# Side chains at the interface of a minibinder and a TetR/AcrR regulator

The starting design was a 68-residue minibinder that set its third and fourth helices against a TetR/AcrR family transcriptional regulator from Mycobacteriales. All structures and binding effects were computed with a model, and none was measured.

Target: MNLRSATETRRNRRKARTAGAILEAAERLFLTRGYHATTVEQLAEEADVAVGSLYGHFGGKEGIYAALIERALELDQRYCDQGWASGGEDPIGRLVGLADGYLRFASENVGYFRIFRFPPPDAPTDGPVGSAAERVTERIRSETERMAGAIAEAIEARVMRDVDPRRAAVFLWAAWDGVIAAHLLPGNMGLTELEFEQVLSLGRQVLTLGLLDPQGGVE

Starting binder: GVLEFLRRNKERMSELTVEEVQEIVREAFKSPDRDDRAAAVDFAFLYRFRANGPFPSEFYLEFRRALE

Computed backbone of the complex, before any changes:
């Protein structure tokens, strides 16, 4: 590796580290103080970077928030795709793995989970933030579509009862998302850890009894 | 009883194979107490969550029978 190439690689790593620091600061401040109350100067101070560097990386507060949404999308995709893949060729395994992946995404990245699903009410709804938010909607649509495919496979394999795969996928996604939010978001139902585990247990029972083929294994 | 049996195996869960988990869960499914059988279902899902070992679809169908 020549000197010019090594210098460019070092510069790229520093840019990524600086961008990461800004996003970490923004996650904390936007979610604790709100979008409008957070200033670029406060973000730069929290991230320990120059204001000019912040503008150079993101173009300002709106660009930073859009980038937070993009980071949340990247995390959701990484966790959920890994969870999906862990099921291999088994459609029920893929659905269970996806649910596990989404729970891990949310639990390990509560701030990004909030940004992904429950943005601050004062956040912008147009421009680059609006465009990023539309990608979240499309991600969820795409996710429910592959879930519907796996449900259809399970029905054909006679391991899941005959239900409308698309409606089941939407319900499963919304239900899992809602139960997770009831625990992780302090302004929601405020479930304790024990209460959350009890709700998950009930949910598993309801889905097992309602979706798995009652004649499976007896034939 | 069954809840204590599941608790002890939960502590060593990272050491269990998919087949060992299936045996533990199937043994717990013999309980006449539905709450014990539900706890076994939760144990299986916790193993899946922690260890990434897929269960065959027929095993999930056993959950349905156990919860009835």
């Amino acid at each position: 590796m020549n000197l010019r190439s090594a210098t460019e690689t070092r510069r790229n790593r520093r840019k990524a580290r600086t961008a990461g620091a800004i996003l970490e600061a923004a996650e904390r401040l936007f979610l604790t103080r709100g979008y409008h109350a957070t200033t670029v100067e406060q973000l730069a101070e929290e991230a320990d970077v120059a204001v000019g560097s912040l503008y150079g990386h993101f173009g300002g507060k709106e660009g930073i928030y859009a980038a937070l949404i993009e980071r949340a999308l990247e995390l959701d995709q990484r966790y959920c795709d890994q969870g999906w893949a862990s099921g291999g060729e088994d459609p029920i395994g893929r659905l269970v793995g996806l649910a596990d992946g989404y729970l891990r995404f949310a639990s390990e990245n509560v701030g990004y989970f909030r940004i992904f699903r429950f943005p601050p009410p004062d956040a912008p709804t147009d421009g680059p933030v609006g465009s990023a938010a539309e990608r979240v909607t499309e991600r969820i649509r795409s996710e429910t579509e592959r879930m519907a495919g796996a449900i259809a496979e399970a029905i054909e394999a006679r391991v899941m009862r005959d239900v409308d795969p698309r409606r089941a996928a939407v319900f499963l996604w919304a239900a899992w998302d809602g139960v997770i939010a009831a625990h992780l978001l302090p302004g929601n139902m405020g479930l304790t850890e024990l209460e959350f585990e009890q709700v998950l247990s009930l949910g598993r029972q309801v889905l097992t009894l309602g979706l798995l083929d009652p004649q499976g294994g007896v034939e | 009883g069954v809840l204590e049996f599941l608790r002890r195996n939960k502590e060593r869960m990272s050491e269990l194979t998919v087949e060992e988990v299936q045996e533990i869960v199937r043994e717990a499914f013999k309980s006449p107490d539905r709450d014990d059988r539900a706890a076994a279902v939760d144990f299986a899902f916790l193993y899946r969550f922690r260890a990434n070992g897929p269960f065959p679809s027929e095993f999930y169908l056993e959950f349905r029978r156990a919860l009835e």

Helix 3 reached the target's Ser86, Val96 to Arg104, and Ser201 to Gln205. Helix 4 lay along its Asp90, Ile92, Val159 and Gln205 to Gly216. Below, positions up to 68 are the binder's and higher ones the target's. Each variant was made from, and compared with, the template, the best design so far.

## The two contact helices

The first variant changed alanine 38 to serine, leucine 61 to arginine, phenylalanine 63 to isoleucine and glutamate 68 to lysine. Leu61 had rested against Val159 and Gly216, while the others grazed Gln205, Thr208 and Leu209, respectively. Predicted affinity was lower, and the complex could not be modelled reliably. A charge beside nonpolar Val159 was one possible cause.

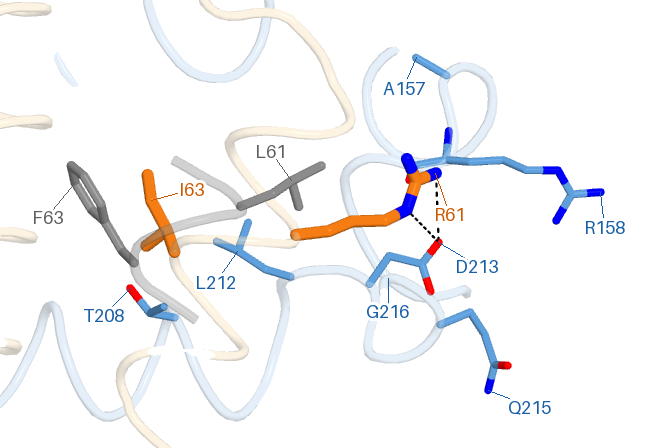
Leucine 61 to arginine and phenylalanine 63 to isoleucine near Thr208, Leu212 and Gly216, with old side chains gray, new ones orange and target residues blue. These views use one predicted model apiece and draw its polar contacts as dashes; the text follows the consensus of the predictions, so the two can differ.

Next came arginine 34 to glutamine, phenylalanine 45 to leucine and phenylalanine 49 to asparagine. Arg34 had hydrogen-bonded to Gln205, Phe45 had met Val96 and Arg204, and Phe49 had covered Asp100, Leu103 and Arg104. The set was predicted to be deleterious. Its placement was uncertain, perhaps because two broad rings were gone.

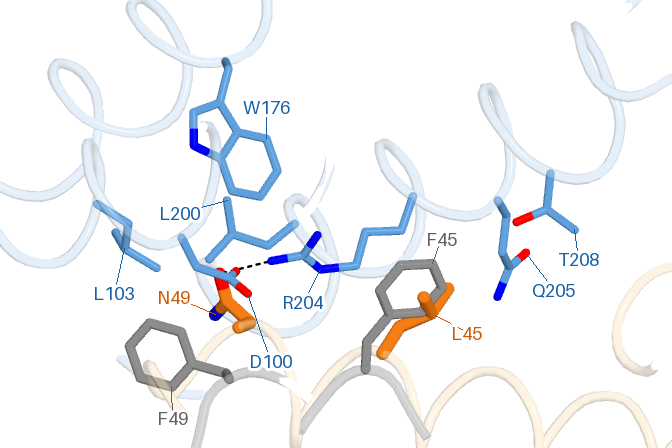
Phenylalanine 49 to asparagine and phenylalanine 45 to leucine, with Asp100, Leu103 and Arg204.

Alanine 38 to valine, at the edge of Gln205, was paired with phenylalanine 49 to tyrosine, over Asp100, Leu103 and Arg104. Predicted affinity was much higher, and this became the template. Val38 made fuller contact with Gln205, while Tyr49 kept the ring's partners and its backbone hydrogen bond to Arg104. Added bulk at 38 or a hydroxyl among charged neighbours may have helped.

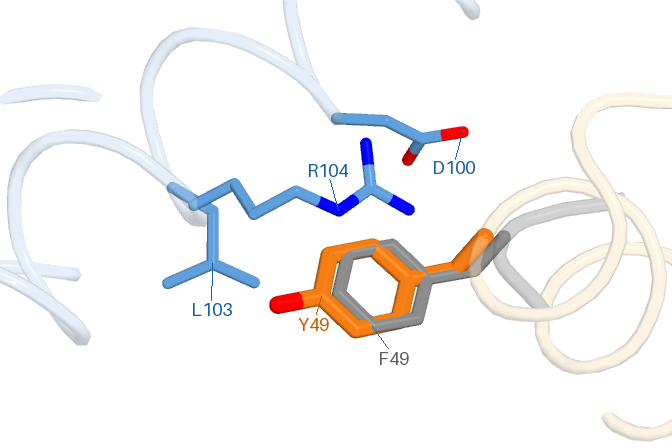
Phenylalanine 49 to tyrosine beside Asp100, Leu103 and Arg104.

## Around the target's Asp90

The next variant combined leucine 46 to aspartate, proline 54 to isoleucine, serine 57 to asparagine and glutamate 68 to serine. Leu46 had no lasting contact, Pro54 skimmed Ser86 and Gly87, Ser57 hydrogen-bonded to Asp90 and met Val159, and Glu68 brushed Leu209. Together they were predicted to be beneficial and were carried forward. Ile54 lay against Gly87 and Gly88, whose lack of side chains allows a close approach. Asn57 kept only the backbone bond to Asp90 but added contact with Ile92, so better packing was a plausible explanation.

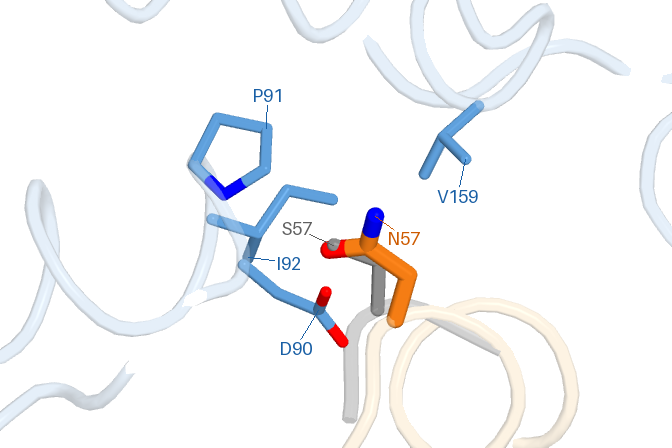
Serine 57 to asparagine among Asp90, Pro91, Ile92 and Val159.

Arginine 48 to threonine and arginine 65 to aspartate replaced hydrogen-bond donors to Ser86 and Gly216, respectively. With them came asparagine 57 to isoleucine, beside Asp90, and serine 68 to isoleucine, near Leu209. Predicted affinity was far lower, with no dependable docking. Neither shorter replacement was likely to reach its arginine's partner.

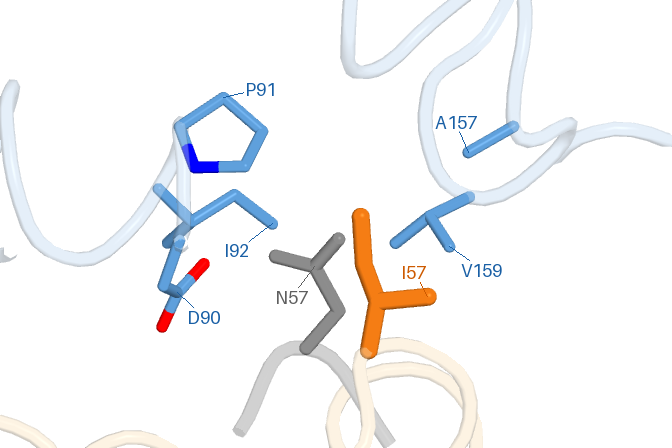
Asparagine 57 to isoleucine, with Asp90, Ile92 and Val159.

Asparagine 57 to phenylalanine, amid Asp90, Ile92 and Val159, was tried with phenylalanine 63 to aspartate, at the fringe of Thr208. The pair was predicted to be strongly deleterious, and the binding mode was unresolved. Crowding at 57 or a poorly solvated charge at 63 could have been responsible.

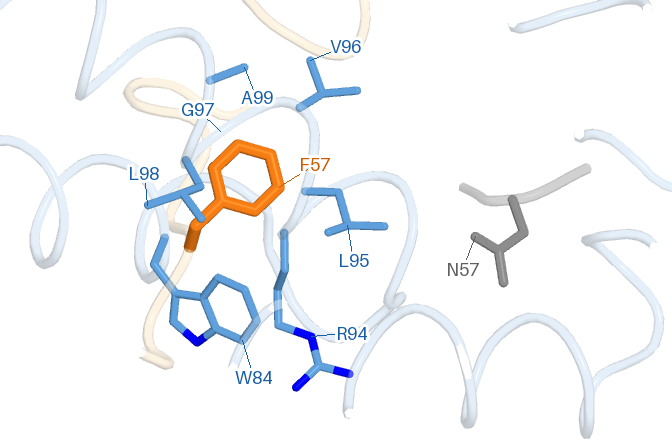
Asparagine 57 to phenylalanine, laid onto the template's pose, with Trp84, Arg94 and Val96.

Another variant carried valine 38 to isoleucine, aspartate 42 to glutamate, arginine 50 to tyrosine and asparagine 57 to leucine. The old residues had touched, in order, Gln205, Ser201 and Arg204, Arg104 (lightly), and the Asp90 site. Predicted affinity came out much lower. The first three positions kept their contacts, but Leu57 lost Asp90, and the binder's Asn52 and Ile54 lost Ser86 and Gly88. This suggested a loosened loop.

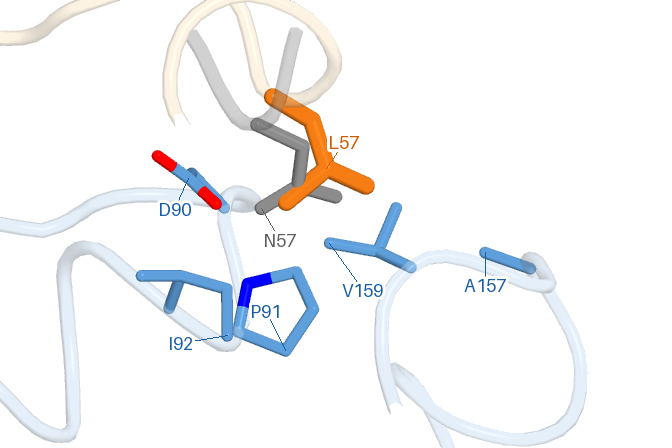
Asparagine 57 to leucine near Asp90, Ile92 and Val159.

## From helix 3 across the loop to helix 4

Tyrosine 49 to phenylalanine and isoleucine 54 to proline restored the starting residues by Arg104 and the target's glycines, alongside leucine 61 to arginine by Val159. The combination was predicted to be highly deleterious. Phe49 and Arg61 kept their partners, but Pro54 lost Gly88, and Arg48 lost Val96 and its bond to the Ser86 backbone. Thinner packing around the loop may have contributed.

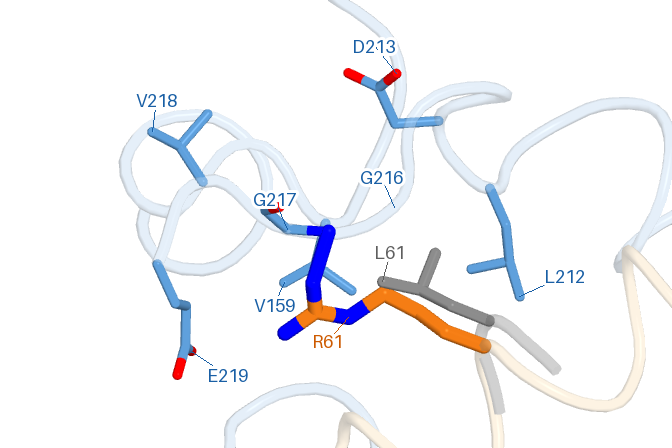
Leucine 61 to arginine beside Val159, Leu212 and Gly216.

Tyrosine 49 to phenylalanine, over Leu103 and Arg104, was then joined by leucine 61 to glutamate, against Val159 and Gly216. Predicted affinity was again far lower, and no trustworthy arrangement emerged. Like the preceding variant, this removed the hydroxyl and charged a hydrophobic position, so the two effects could not be separated.

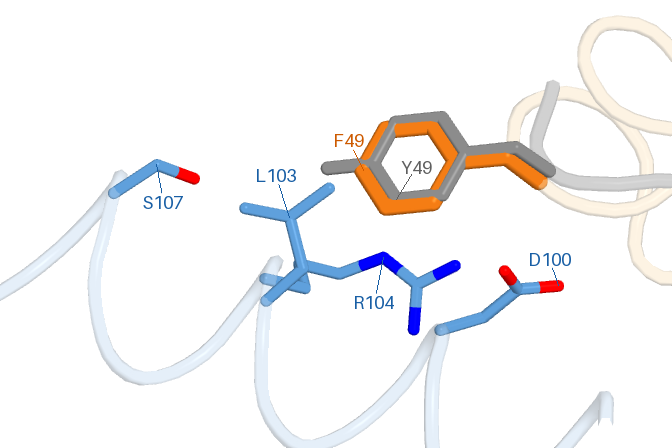
Tyrosine 49 to phenylalanine, with Asp100, Leu103, Arg104 and Ser107.

Arginine 50 to methionine and serine 68 to glutamate altered marginal contacts with Arg104 and Leu209, while asparagine 57 to methionine altered the Asp90 site. The model predicted a strongly deleterious effect. Met57 retained its contacts and added Pro91, although Arg64 lost a bond to the Leu212 backbone. These differences did not readily explain so large a drop.

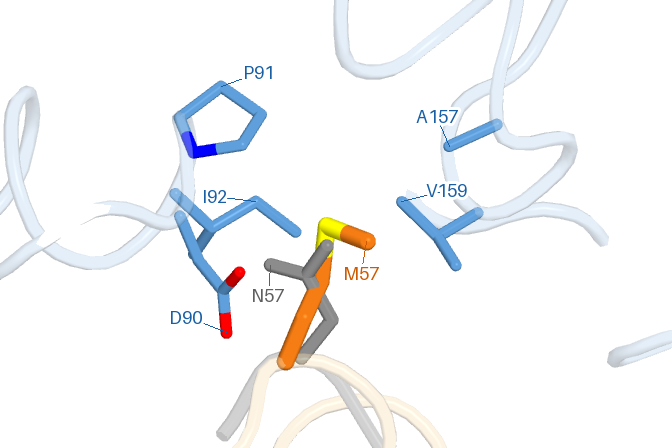
Asparagine 57 to methionine among Asp90, Pro91, Ile92 and Val159.

Aspartate 42 to glutamate, at the Arg204 salt bridge, was combined with leucine 61 to phenylalanine, by Val159, and serine 68 to methionine, near Leu209. Predicted affinity was much lower, and the binder's position was indeterminate. A rigid ring may have fitted poorly where leucine sat.

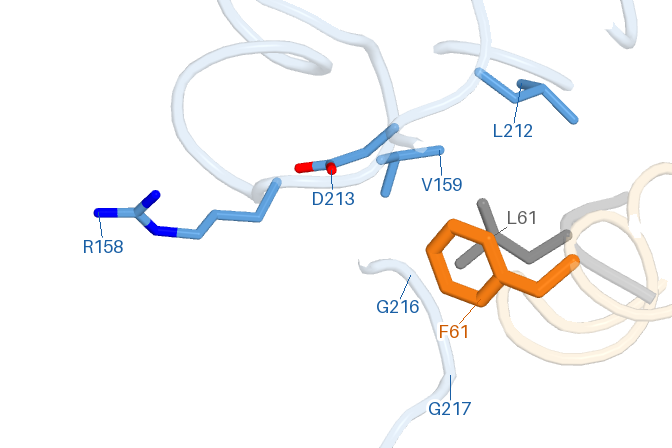
Leucine 61 to phenylalanine near Val159, Leu212 and Gly216.

Valine 38 to leucine, arginine 50 to glutamine and isoleucine 54 to proline changed residues facing Gln205, Arg104 and the Gly87–Gly88 pair, respectively. This was predicted to be very deleterious. Leu38 and Gln50 preserved their contacts, but Pro54 only skimmed Ser86, and Arg48 again lost its bond to that residue's backbone. Isoleucine probably seated the loop better.

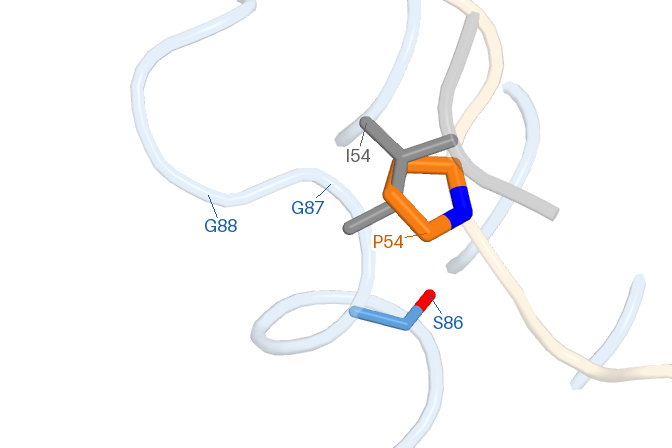
Isoleucine 54 to proline beside Ser86, Gly87 and Gly88.

Arginine 50, asparagine 52 and asparagine 57, which had bordered Arg104, Ser86 and Asp90, were each mutated to tryptophan. Tyrosine 60 to asparagine, against Ile92 and Val96, accompanied them. Predicted affinity was far lower, without a credible complex. Added bulk and the lost ring at 60 were both suspects.

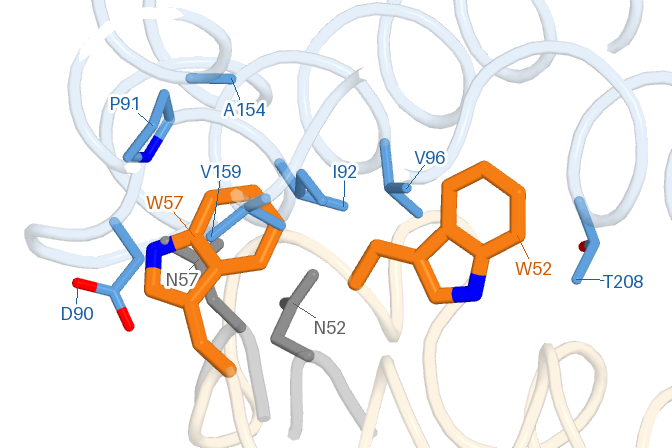
Asparagines 57 and 52 to tryptophan, overlaid on the template's pose, with Asp90, Ile92 and Val159.

## Helix 2, the loop and the contacts near Arg204

Glutamine 22 to isoleucine and glutamate 23 to alanine, in helix 2 with no persistent target contact, came with proline 56 to serine, just within reach of Asp90. Predicted affinity was higher, giving a new template. The mutated positions gained no contacts, though Asn57 picked up Pro91. Any benefit was probably indirect, through the fold or loop geometry.

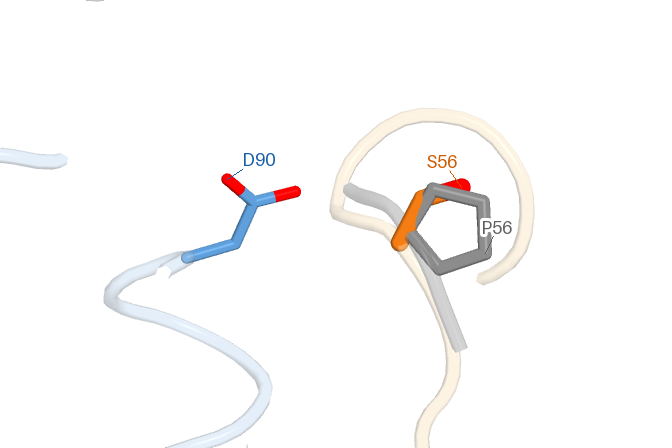
Proline 56 to serine next to Asp90.

Aspartate 42 to glutamate then appeared with arginine 48 to lysine, isoleucine 54 to aspartate and tyrosine 60 to threonine. Asp42 had paired with Arg204, Arg48 with Ser86 and now Asp100, Ile54 with the glycines, and Tyr60 with Ile92 and Val96. The set was predicted to be severely deleterious, and its pose was unreliable. Lysine offers fewer hydrogen-bond donors than arginine, and two nonpolar contacts were probably compromised too.

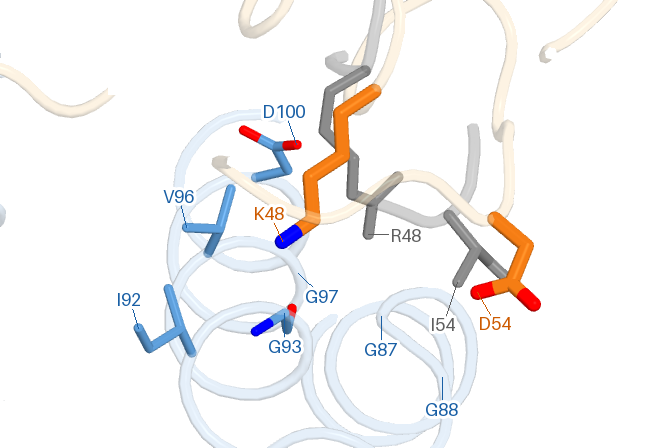
Arginine 48 to lysine and isoleucine 54 to aspartate, placed on the template's pose, with Gly87, Gly88, Val96 and Asp100.

Aspartate 42 to glutamate, facing Ser201 and Arg204, was also tried with glycine 53 to alanine and arginine 64 to glycine. Gly53 had no regular partner, whereas Arg64 touched Thr208 and Pro214 and bonded to the Leu209 and Leu212 backbones. The trio was predicted to be beneficial and became the template. Glu42 kept the salt bridge and lay against Arg204, Ala53 brushed Ser86, and Gly64 gave up most of the arginine's contacts. Phe45 and Phe63 gained contact with Thr208, and Tyr60 with Gly93, while Val38, Asn57 and Leu67 each lost a partner. Removing bulk may have let the helices resettle. Glu42 had also appeared in three poorer variants, so its own effect remained unclear.

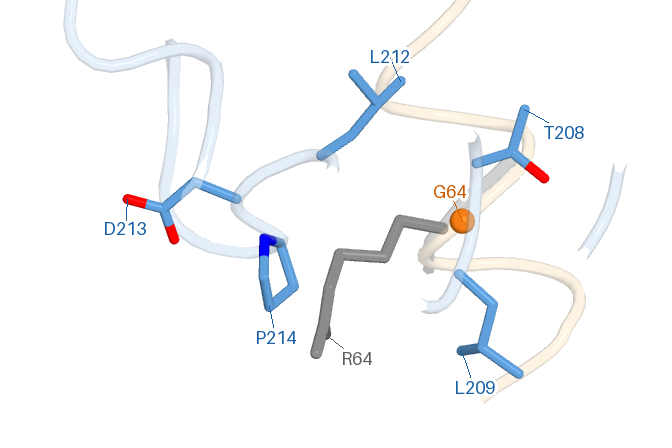
Arginine 64 to glycine near Thr208, Leu209, Leu212 and Pro214.

Arginine 34 to asparagine replaced a hydrogen-bond partner of Gln205, and leucine 61 to tryptophan replaced the residue against Val159, Leu212 and Gly216. Predicted affinity was much lower, and the model could not place the binder with certainty. Asparagine may have been too short, or tryptophan too large.

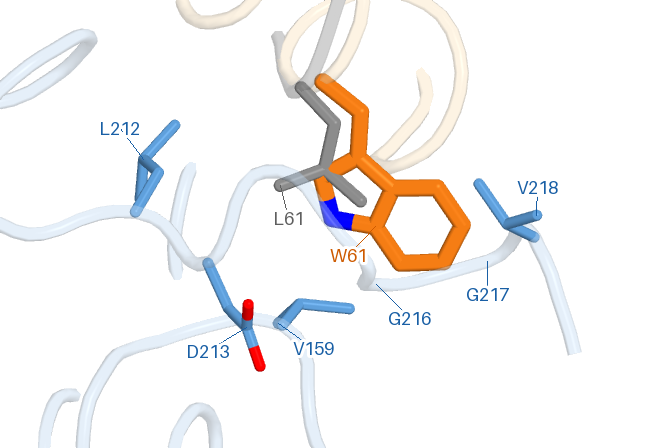
Leucine 61 to tryptophan, superimposed on the template's pose, with Val159, Leu212 and Gly216.

## What the target wants

The best design was the template that introduced Glu42, Ala53 and Gly64. It also carried Ile22, Ala23, Val38, Asp46, Tyr49, Ile54, Ser56, Asn57 and Ser68. Its interface was modelled confidently, and its predicted affinity was far higher than the starting design's.

Final binder: GVLEFLRRNKERMSELTVEEVIAIVREAFKSPDRDDRVAAVEFAFDYRYRANAIFSNEFYLEFGRALS

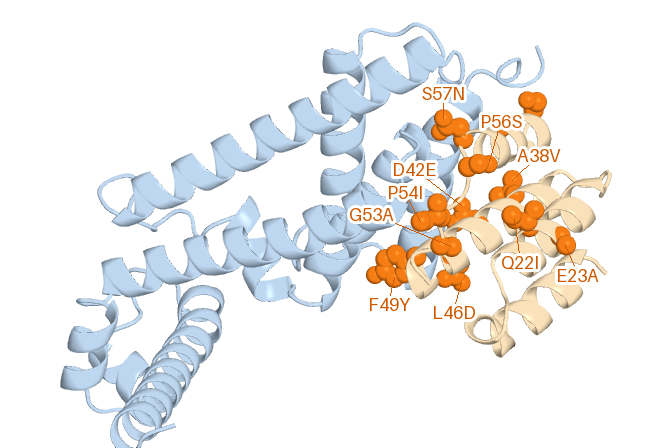
The final complex, with the target pale blue, the binder pale orange and side chains that differ from the start as orange spheres.

Mutations always came in groups, so preferences at single positions were inferences. On helix 3, the predictions favored an acid at 42 for Ser201 and Arg204, Arg34 for Gln205, and Arg48 for Ser86 and Asp100. They also favored Phe45 against Val96 and Tyr49 over Asp100, Leu103 and Arg104.

In the loop and helix 4, they favored Ile54 against the target's glycines, Asn57 beside Asp90 and Ile92, Tyr60 on Ile92 and Val96, and Leu61 against Val159. Phe63 and Leu67 supplied further packing, and Arg65 bonded to the Pro214 and Gly216 backbones. Position 64 tolerated glycine.

The predictions argued against variants with hydrophobic residues at 57, charges or aromatic rings at 61, proline or aspartate at 54, or smaller side chains at 34, 48 and 60.